# Designing a minibinder for a transposase IS200-like domain

The starting design is a 91-residue minibinder that lays a strand and a helix against its target, a transposase IS200-like domain-containing protein.

Target: MANTYIQLYVHIVFSVKARHALIPKRHKTELHQYITGIITKRKQKVIQINSMPDHIHILIGMTPGIALSDLVQSIKIGSTRFINRQGWIAGKFQWQEGFGAFSYSRSQLNTVAAYIENQEEHHSRQTFHEEYLEFLKRFNIPYDAKYVFDLEAPLESPRR

Starting design: QTITVPVPFRFRNANGRELELNVRITLSVTRDPDGRPRRRNLVMTVEVDPSDISDDDLADIIPAAIFIFLFLDVPLSDDELVRFLERLARR

Predicted complex (target, then binder):
């Protein structure tokens, strides 16, 4: 084969650092447009973008030869500066260090894009904790329920 | 310091067949003089093989993978995250 057929479709997720400086819902379209500009300047394609107050999803069609971590860093630096310059929030906006990366084939993109588009509906059906445990059980992921509850809070403890 | 953990992310598809996804979690930390960890980077990667996974299966897998990442990323302190991943690595 003389041609490269590598198509890189990456779904990126990263979170807001500390809950007191969330993404403002009224400004999220402007934020998404700004982030799209950062990605396009790097010659990558945004397939879908959406955010909740505490995290963001970006589905990107990537070309070979760009480091994913460098792209994510550009997004985080540029969007942090943008949000803080706009004065949308009280205090200083920051992203959490780190990101999730999920790779998909071209045939899977419509399903992933639909999930990203419908983020608010997905989060309204169950508590985060309930949905987390359900998925661990359904996918047979090893977990220690005691660890999970000890790290967040006891399920039920004497009230005072 | 870097902690890399393969996660045995198994699911049962609509036909009752158990499949395993290629999931890895990599945490990079530095440590304060007191020995306390400070997270520098948390990366979760999930690869999904289209030959094994229907669109309906994928619709279940995506939210599960995302919620697992968000649980590790947002509610856990750096120390809690290190302890959780170290425990997971021993299993």
């Amino acid at each position: 084969m003389a041609n490269t057929y590598i198509q890189l479709y990456v779904h990126i997720v990263f979170s807001v650092k500390a809950r007191h400086a969330l993404i403002p819902k009224r400004h999220k379209t402007e934020l998404h447009q700004y982030i799209t500009g950062i990605i396009t300047k790097r010659k990558q394609k945004v397939i879908q973008i959406n955010s909740m107050p505490d995290h963001i999803h970006i589905l990107i069609g990537m070309t070979p030869g760009i480091a994913l971590s460098d792209l994510v860093q550009s997004i985080k630096i540029g969007s942090t500066r943008f949000i803080n310059r706009q004065g949308w929030i009280a205090g200083k906006f920051q992203w959490q260090e780190g990101f999730g990366a999920f790779s998909y084939s071209r045939s899977q993109l419509n399903t992933v894009a639909a999930y990203i588009e419908n983020q608010e509906e997905h989060h309204s059906r169950q508590t985060f904790h309930e949905e987390y445990l359900e998925f661990l059980k359904r996918f047979n992921i090893p977990y220690d329920a005691k660890y999970v509850f000890d790290l967040e809070a006891p399920l039920e403890s004497p009230r005072r | 310091q870097t902690i890399t953990v393969p996660v045995p992310f198994r699911f049962r598809n609509a036909n009752g067949r158990e499949l395993e996804l290629n999931v890895r979690i990599t945490l990079s930390v530095t440590r304060d003089p007191d020995g306390r960890p400070r997270r520098r980077n948390l990366v979760m990667t999930v690869e999904v093989d289209p030959s094994d996974i229907s669109d309906d299966d994928l619709a279940d897998i995506i939210p599960a993978a995302i919620f697992i990442f968000l649980f590790l990323d947002v509610p856990l302190s750096d120390d809690e995250l290190v302890r959780f991943l170290e425990r997971l690595a021993r299993r």

The binder's third strand pairs through its backbone with target F99, A101 and S103. Its first helix covers a largely aromatic surface, including target F102, Y115, F128 and F135, while its first strand reaches target F139.

Every structure, gain, loss and neutral effect here is a computational estimate, not a measurement. Each round edits the template, meaning the best design so far.

## Round 1: A64N+F67Q+F69W+L70Y

Problem: Is the A64N+F67Q+F69W+L70Y variant a weaker or stronger partner for the target?

Solution: Weaker, the prediction says. In the template, these first-helix residues cover target side chains including F99, F128 and F135. The variant cannot be placed reliably; added polarity or bulk may be responsible.

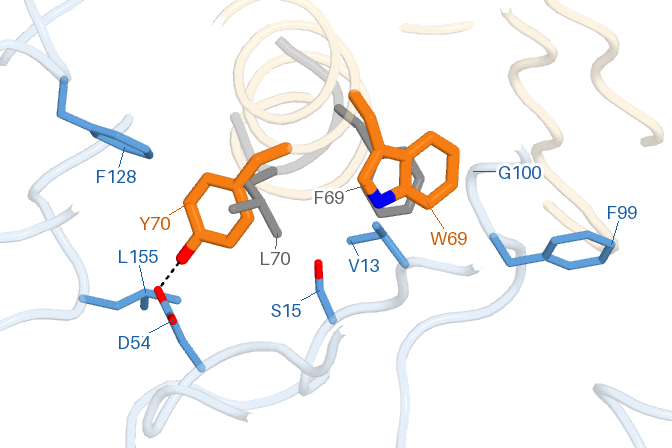
F69W+L70Y near target F99 and F128, with old side chains gray, new ones orange and target residues blue. Dashes in these pictures mark polar contacts in a single prediction; the text counts only contacts that most of the models share.

## Round 2: M44L+I62F+F69I+L88M

Problem: Would you keep the M44L+I62F+F69I+L88M variant or drop it?

Solution: Drop it; predicted binding suffers badly. Beforehand, binder M44 pairs with target A101, binder I62 and F69 sit on hydrophobic patches, and binder L88 is peripheral. Reshaping may spoil the fit, but no dependable pose shows how.

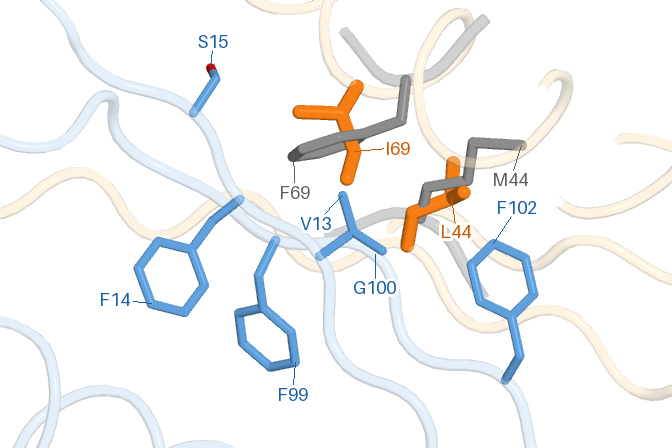
F69I+M44L near target V13, F99 and F102.

## Round 3: F9W+V46I

Problem: Does F9W+V46I improve affinity for the target?

Solution: No, predicted affinity drops. Binder F9 originally touches target F139 and I141, while binder V46, in the pairing strand, meets target F102. Both grow, so crowding is plausible, though the variant's placement is uncertain.

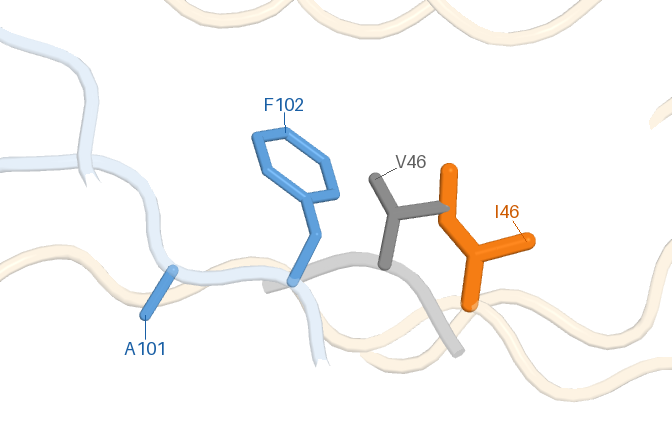
V46I beside target A101 and F102.

## Round 4: D55Y

Problem: What happens to binding in the D55Y variant?

Solution: It is expected to go down. Binder D55, in the first helix, only grazes target S107 and T111. With no trustworthy pose for the tyrosine variant, contacts leave the loss unexplained.

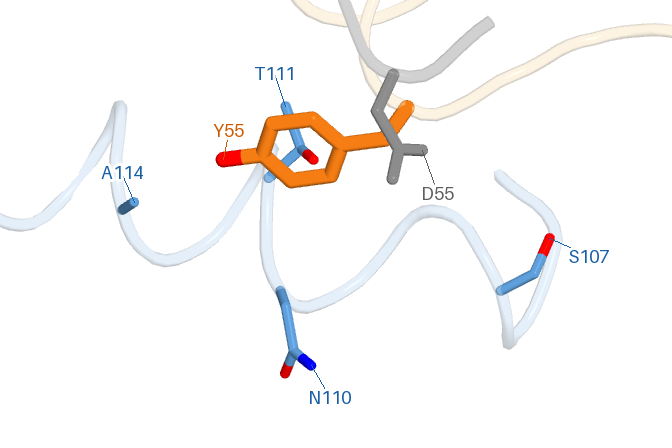
D55Y overlaid on the template's pose, near target S107 and T111.

## Round 5: V48I+D49S

Problem: Does V48I+D49S make the binder–target association less stable?

Solution: No, the modelled association becomes far more stable, and this is the new template. Both original loop residues scarcely reach the target. Now binder I48 rests on target Y104, which binder I62 leaves, and S49 has no lasting contact. Better packing or the removed charge could be helping.

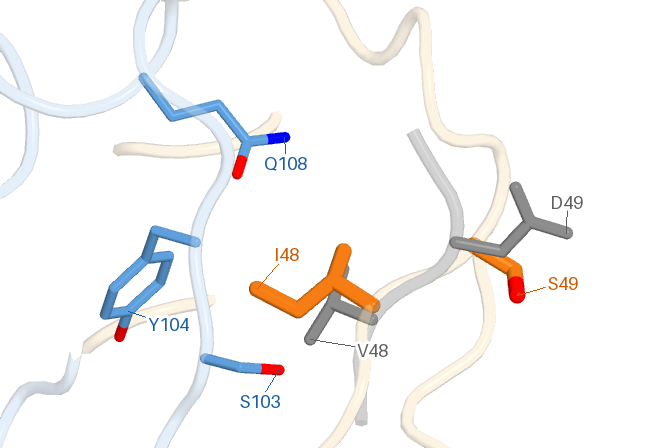
V48I+D49S near target S103, Y104 and Q108.

## Round 6: D60W

Problem: Is the D60W variant a weaker or stronger partner?

Solution: Weaker, as modelled. Binder D60, on the first helix, only brushes target R138, whereas tryptophan lies against it. Losing a negative charge near that arginine may outweigh the extra packing.

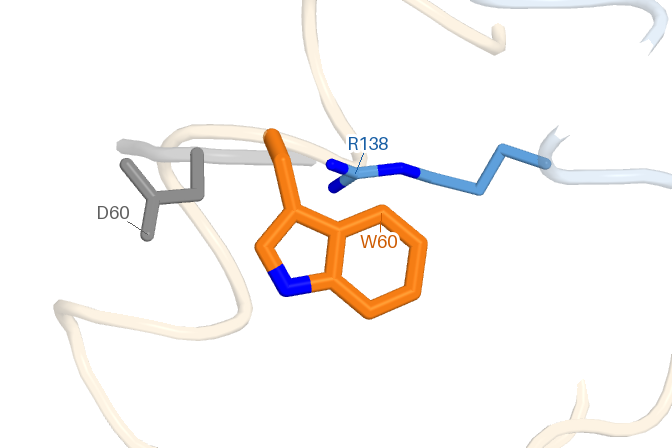
D60W beside target R138.

## Round 7: F9M+F11Q+L21E+E47D

Problem: Would you keep or drop F9M+F11Q+L21E+E47D?

Solution: Drop it; computed binding falls sharply. The template's strand residues F9, F11 and L21 gather around target F139, while its E47 skims target S103. No reliable pose emerges, but polar replacements plausibly disrupt that hydrophobic cluster.

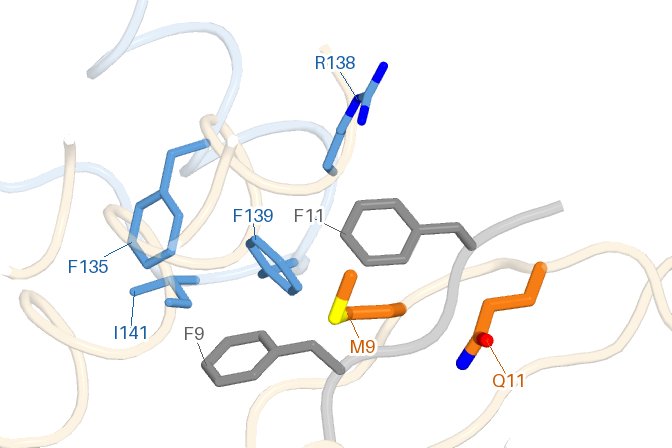
F9M+F11Q overlaid on the template's pose, near target F135, R138 and F139.

## Round 8: P75I

Problem: Could you tell whether P75I improves affinity?

Solution: Yes, predicted affinity improves, and the edit joins the template. Proline touches target F128 and F149; isoleucine retains only F128. Elsewhere, binder R39 gains target Q96 and binder I48 loses target Y104. The contacts give no clear explanation, though removing proline may steady the first helix's end.

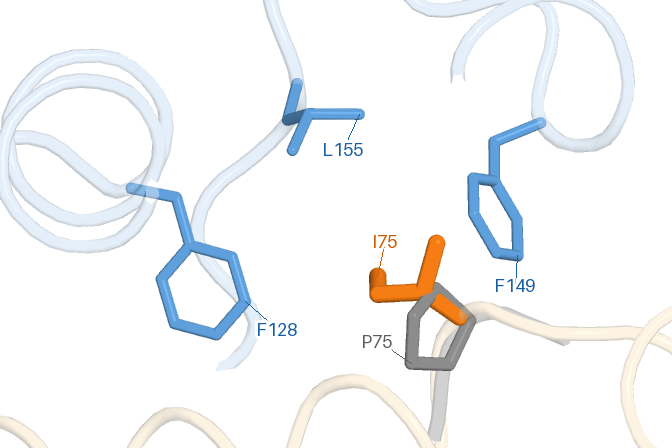
P75I near target F128, F149 and L155.

## Round 9: E80Q

Problem: What happens to binding with E80Q?

Solution: It is predicted to stay put, so the template keeps E80. Neither side chain at this second-helix position holds a persistent target contact, which may explain the indifference.

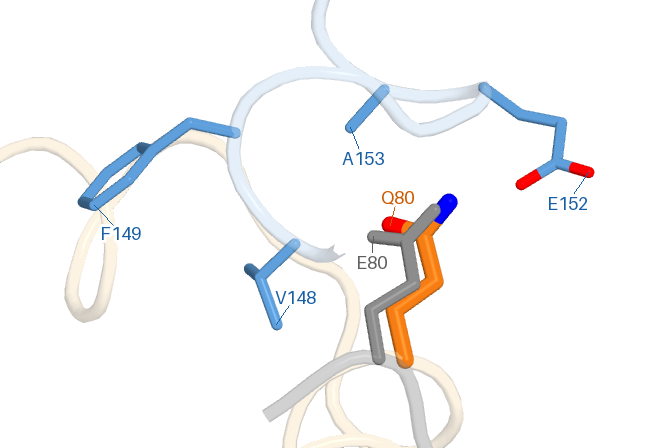
E80Q near target V148, F149 and E152.

## Round 10: I62T

Problem: Does I62T make the association less stable?

Solution: Yes, the computed association becomes much less stable. From the first helix, isoleucine contacts target V112 and Y115; threonine keeps only Y115. A smaller, more polar residue apparently suits this hydrophobic patch poorly.

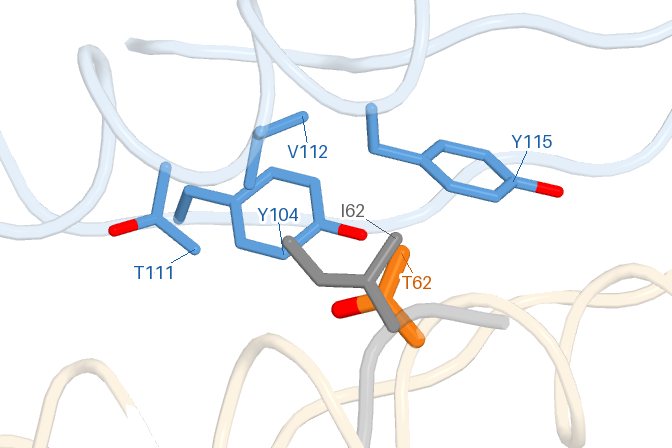
I62T among target Y104, V112 and Y115.

## Round 11: I62F+V74I

Problem: Is the I62F+V74I variant a weaker or stronger partner?

Solution: Weaker, by prediction. Binder F62 still meets target V112 and Y115, and binder I74 reaches target S15 and F128, where valine only grazed S15. However, the binder shifts, and its F9, P63 and I75 lose contacts, perhaps to accommodate the bulk.

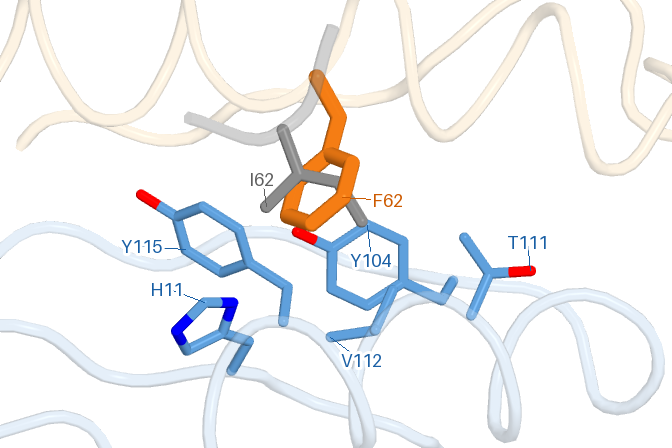
I62F among target Y104, V112 and Y115.

## Round 12: L42V+V74I

Problem: Would you keep or drop L42V+V74I?

Solution: Drop it; modelled binding suffers. Binder V42 preserves the strand's backbone hydrogen bond to target F99, and binder I74 again settles against target S15. These contacts do not account for the decline.

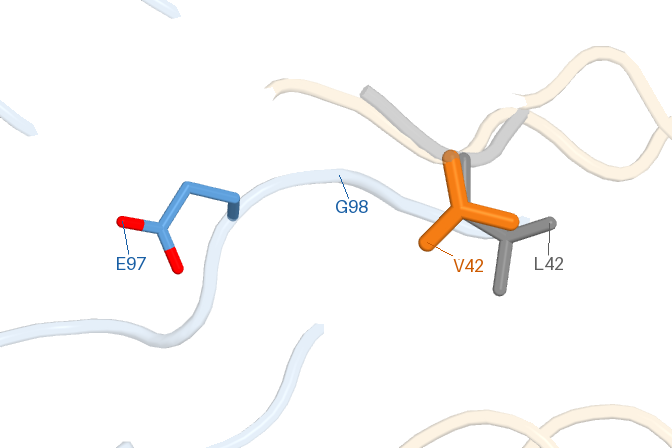
L42V beside target E97 and G98.

## Round 13: I62T+F67R

Problem: Does I62T+F67R improve this binder's affinity?

Solution: No, predicted affinity drops. Binder T62 again loses target V112. Arginine at binder position 67 gives up target Y132 and F135 but forms a salt bridge with target E131. The drop is milder than with I62T alone, suggesting partial compensation.

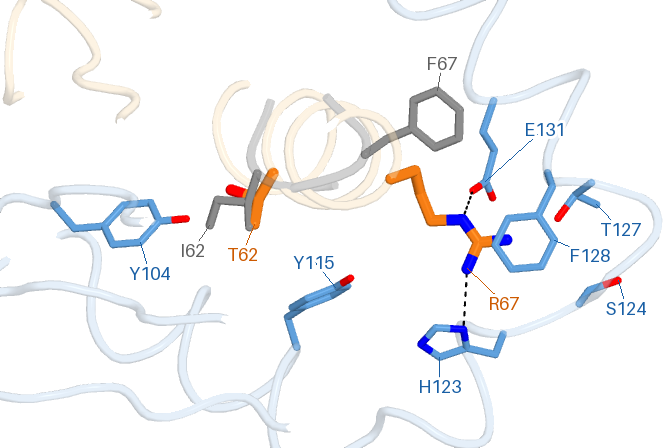
F67R+I62T near target Y115, F128 and E131.

## Round 14: F9Y+E47D+S51P+I75R

Problem: What happens to binding with F9Y+E47D+S51P+I75R?

Solution: It is expected to go up, and all four edits enter the template. Binder Y9 keeps target F139 and adds a hydrogen bond to target R138's backbone. Binder D47 turns a glancing contact with target S103 into a hydrogen bond, while loop residue P51 makes no lasting contact.

Binder R75 retains target F128, adding a salt bridge to target E131 and hydrogen bonds to R159 and R160. The pose shifts, and binder I48 now pairs with target S103. The new polar contacts probably help, but no single edit can take the credit.

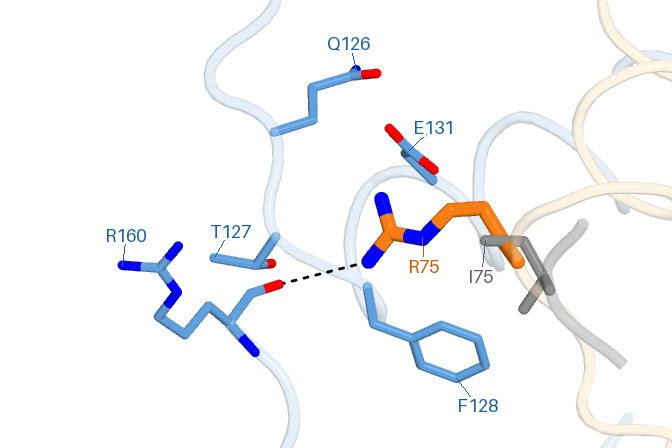
I75R near target F128, E131 and R160.

## Round 15: S49I+I62V+R75F+R83L

Problem: Does S49I+I62V+R75F+R83L make the association less stable?

Solution: Yes, predicted stability falls. Binder I49 loses serine's contacts with target S103 through S105, and binder V62 loses target V112. Binder F75 trades arginine's polar bonds for packing against target L151 and L155. Binder position 83 contributes little contact either way. The pose shifts, and any of these losses could matter.

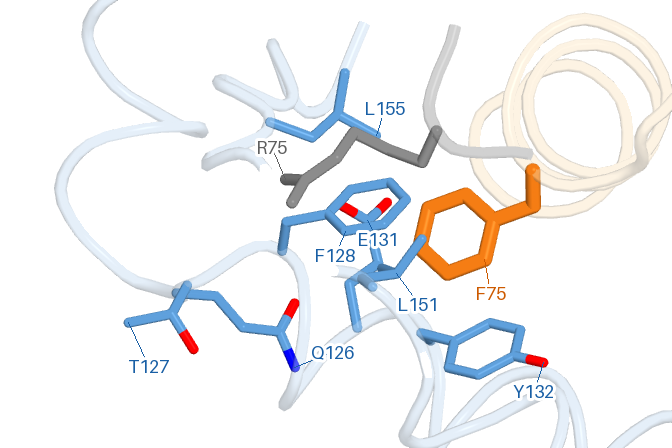
R75F near target F128, E131, L151 and L155.

## The final design

The best design comes from round 14 and carries F9Y+E47D+V48I+D49S+S51P+P75R. It is predicted to bind far better than the start, with a confidently modelled interface.

Final sequence: QTITVPVPYRFRNANGRELELNVRITLSVTRDPDGRPRRRNLVMTVDISPPDISDDDLADIIPAAIFIFLFLDVRLSDDELVRFLERLARR

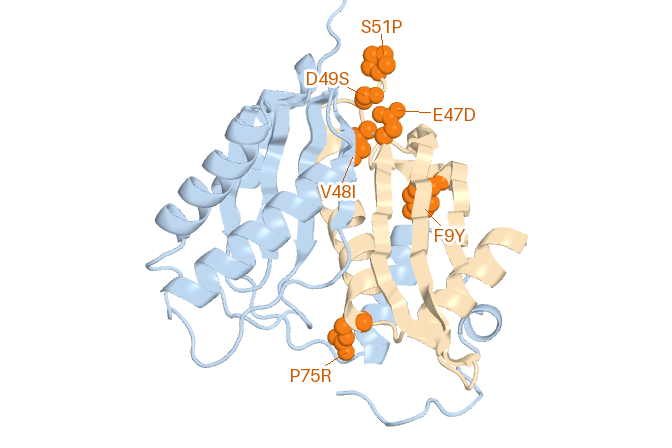
The final complex, with the target pale blue, the binder pale orange and side chains changed from the start as orange spheres.

## What this target wants

The predictions favor a binder whose residues 42–49 pair through the backbone along target F99–S103, with isoleucine at 48 and serine at 49 beside target Y104. On the helix, they favor isoleucine at 62 against target V112 and Y115, with hydrophobic neighbors covering target F102 and F135.

Around that core, they favor side chains that both pack and form polar bonds: tyrosine at binder position 9 and arginine at 75, although these arrive together with other edits.

They argue against threonine at binder position 62 and large aromatics replacing binder D55 or D60. Resizing residue 62, introducing V74I and placing polar residues around target F139 also look unfavorable, though that evidence comes from combined edits.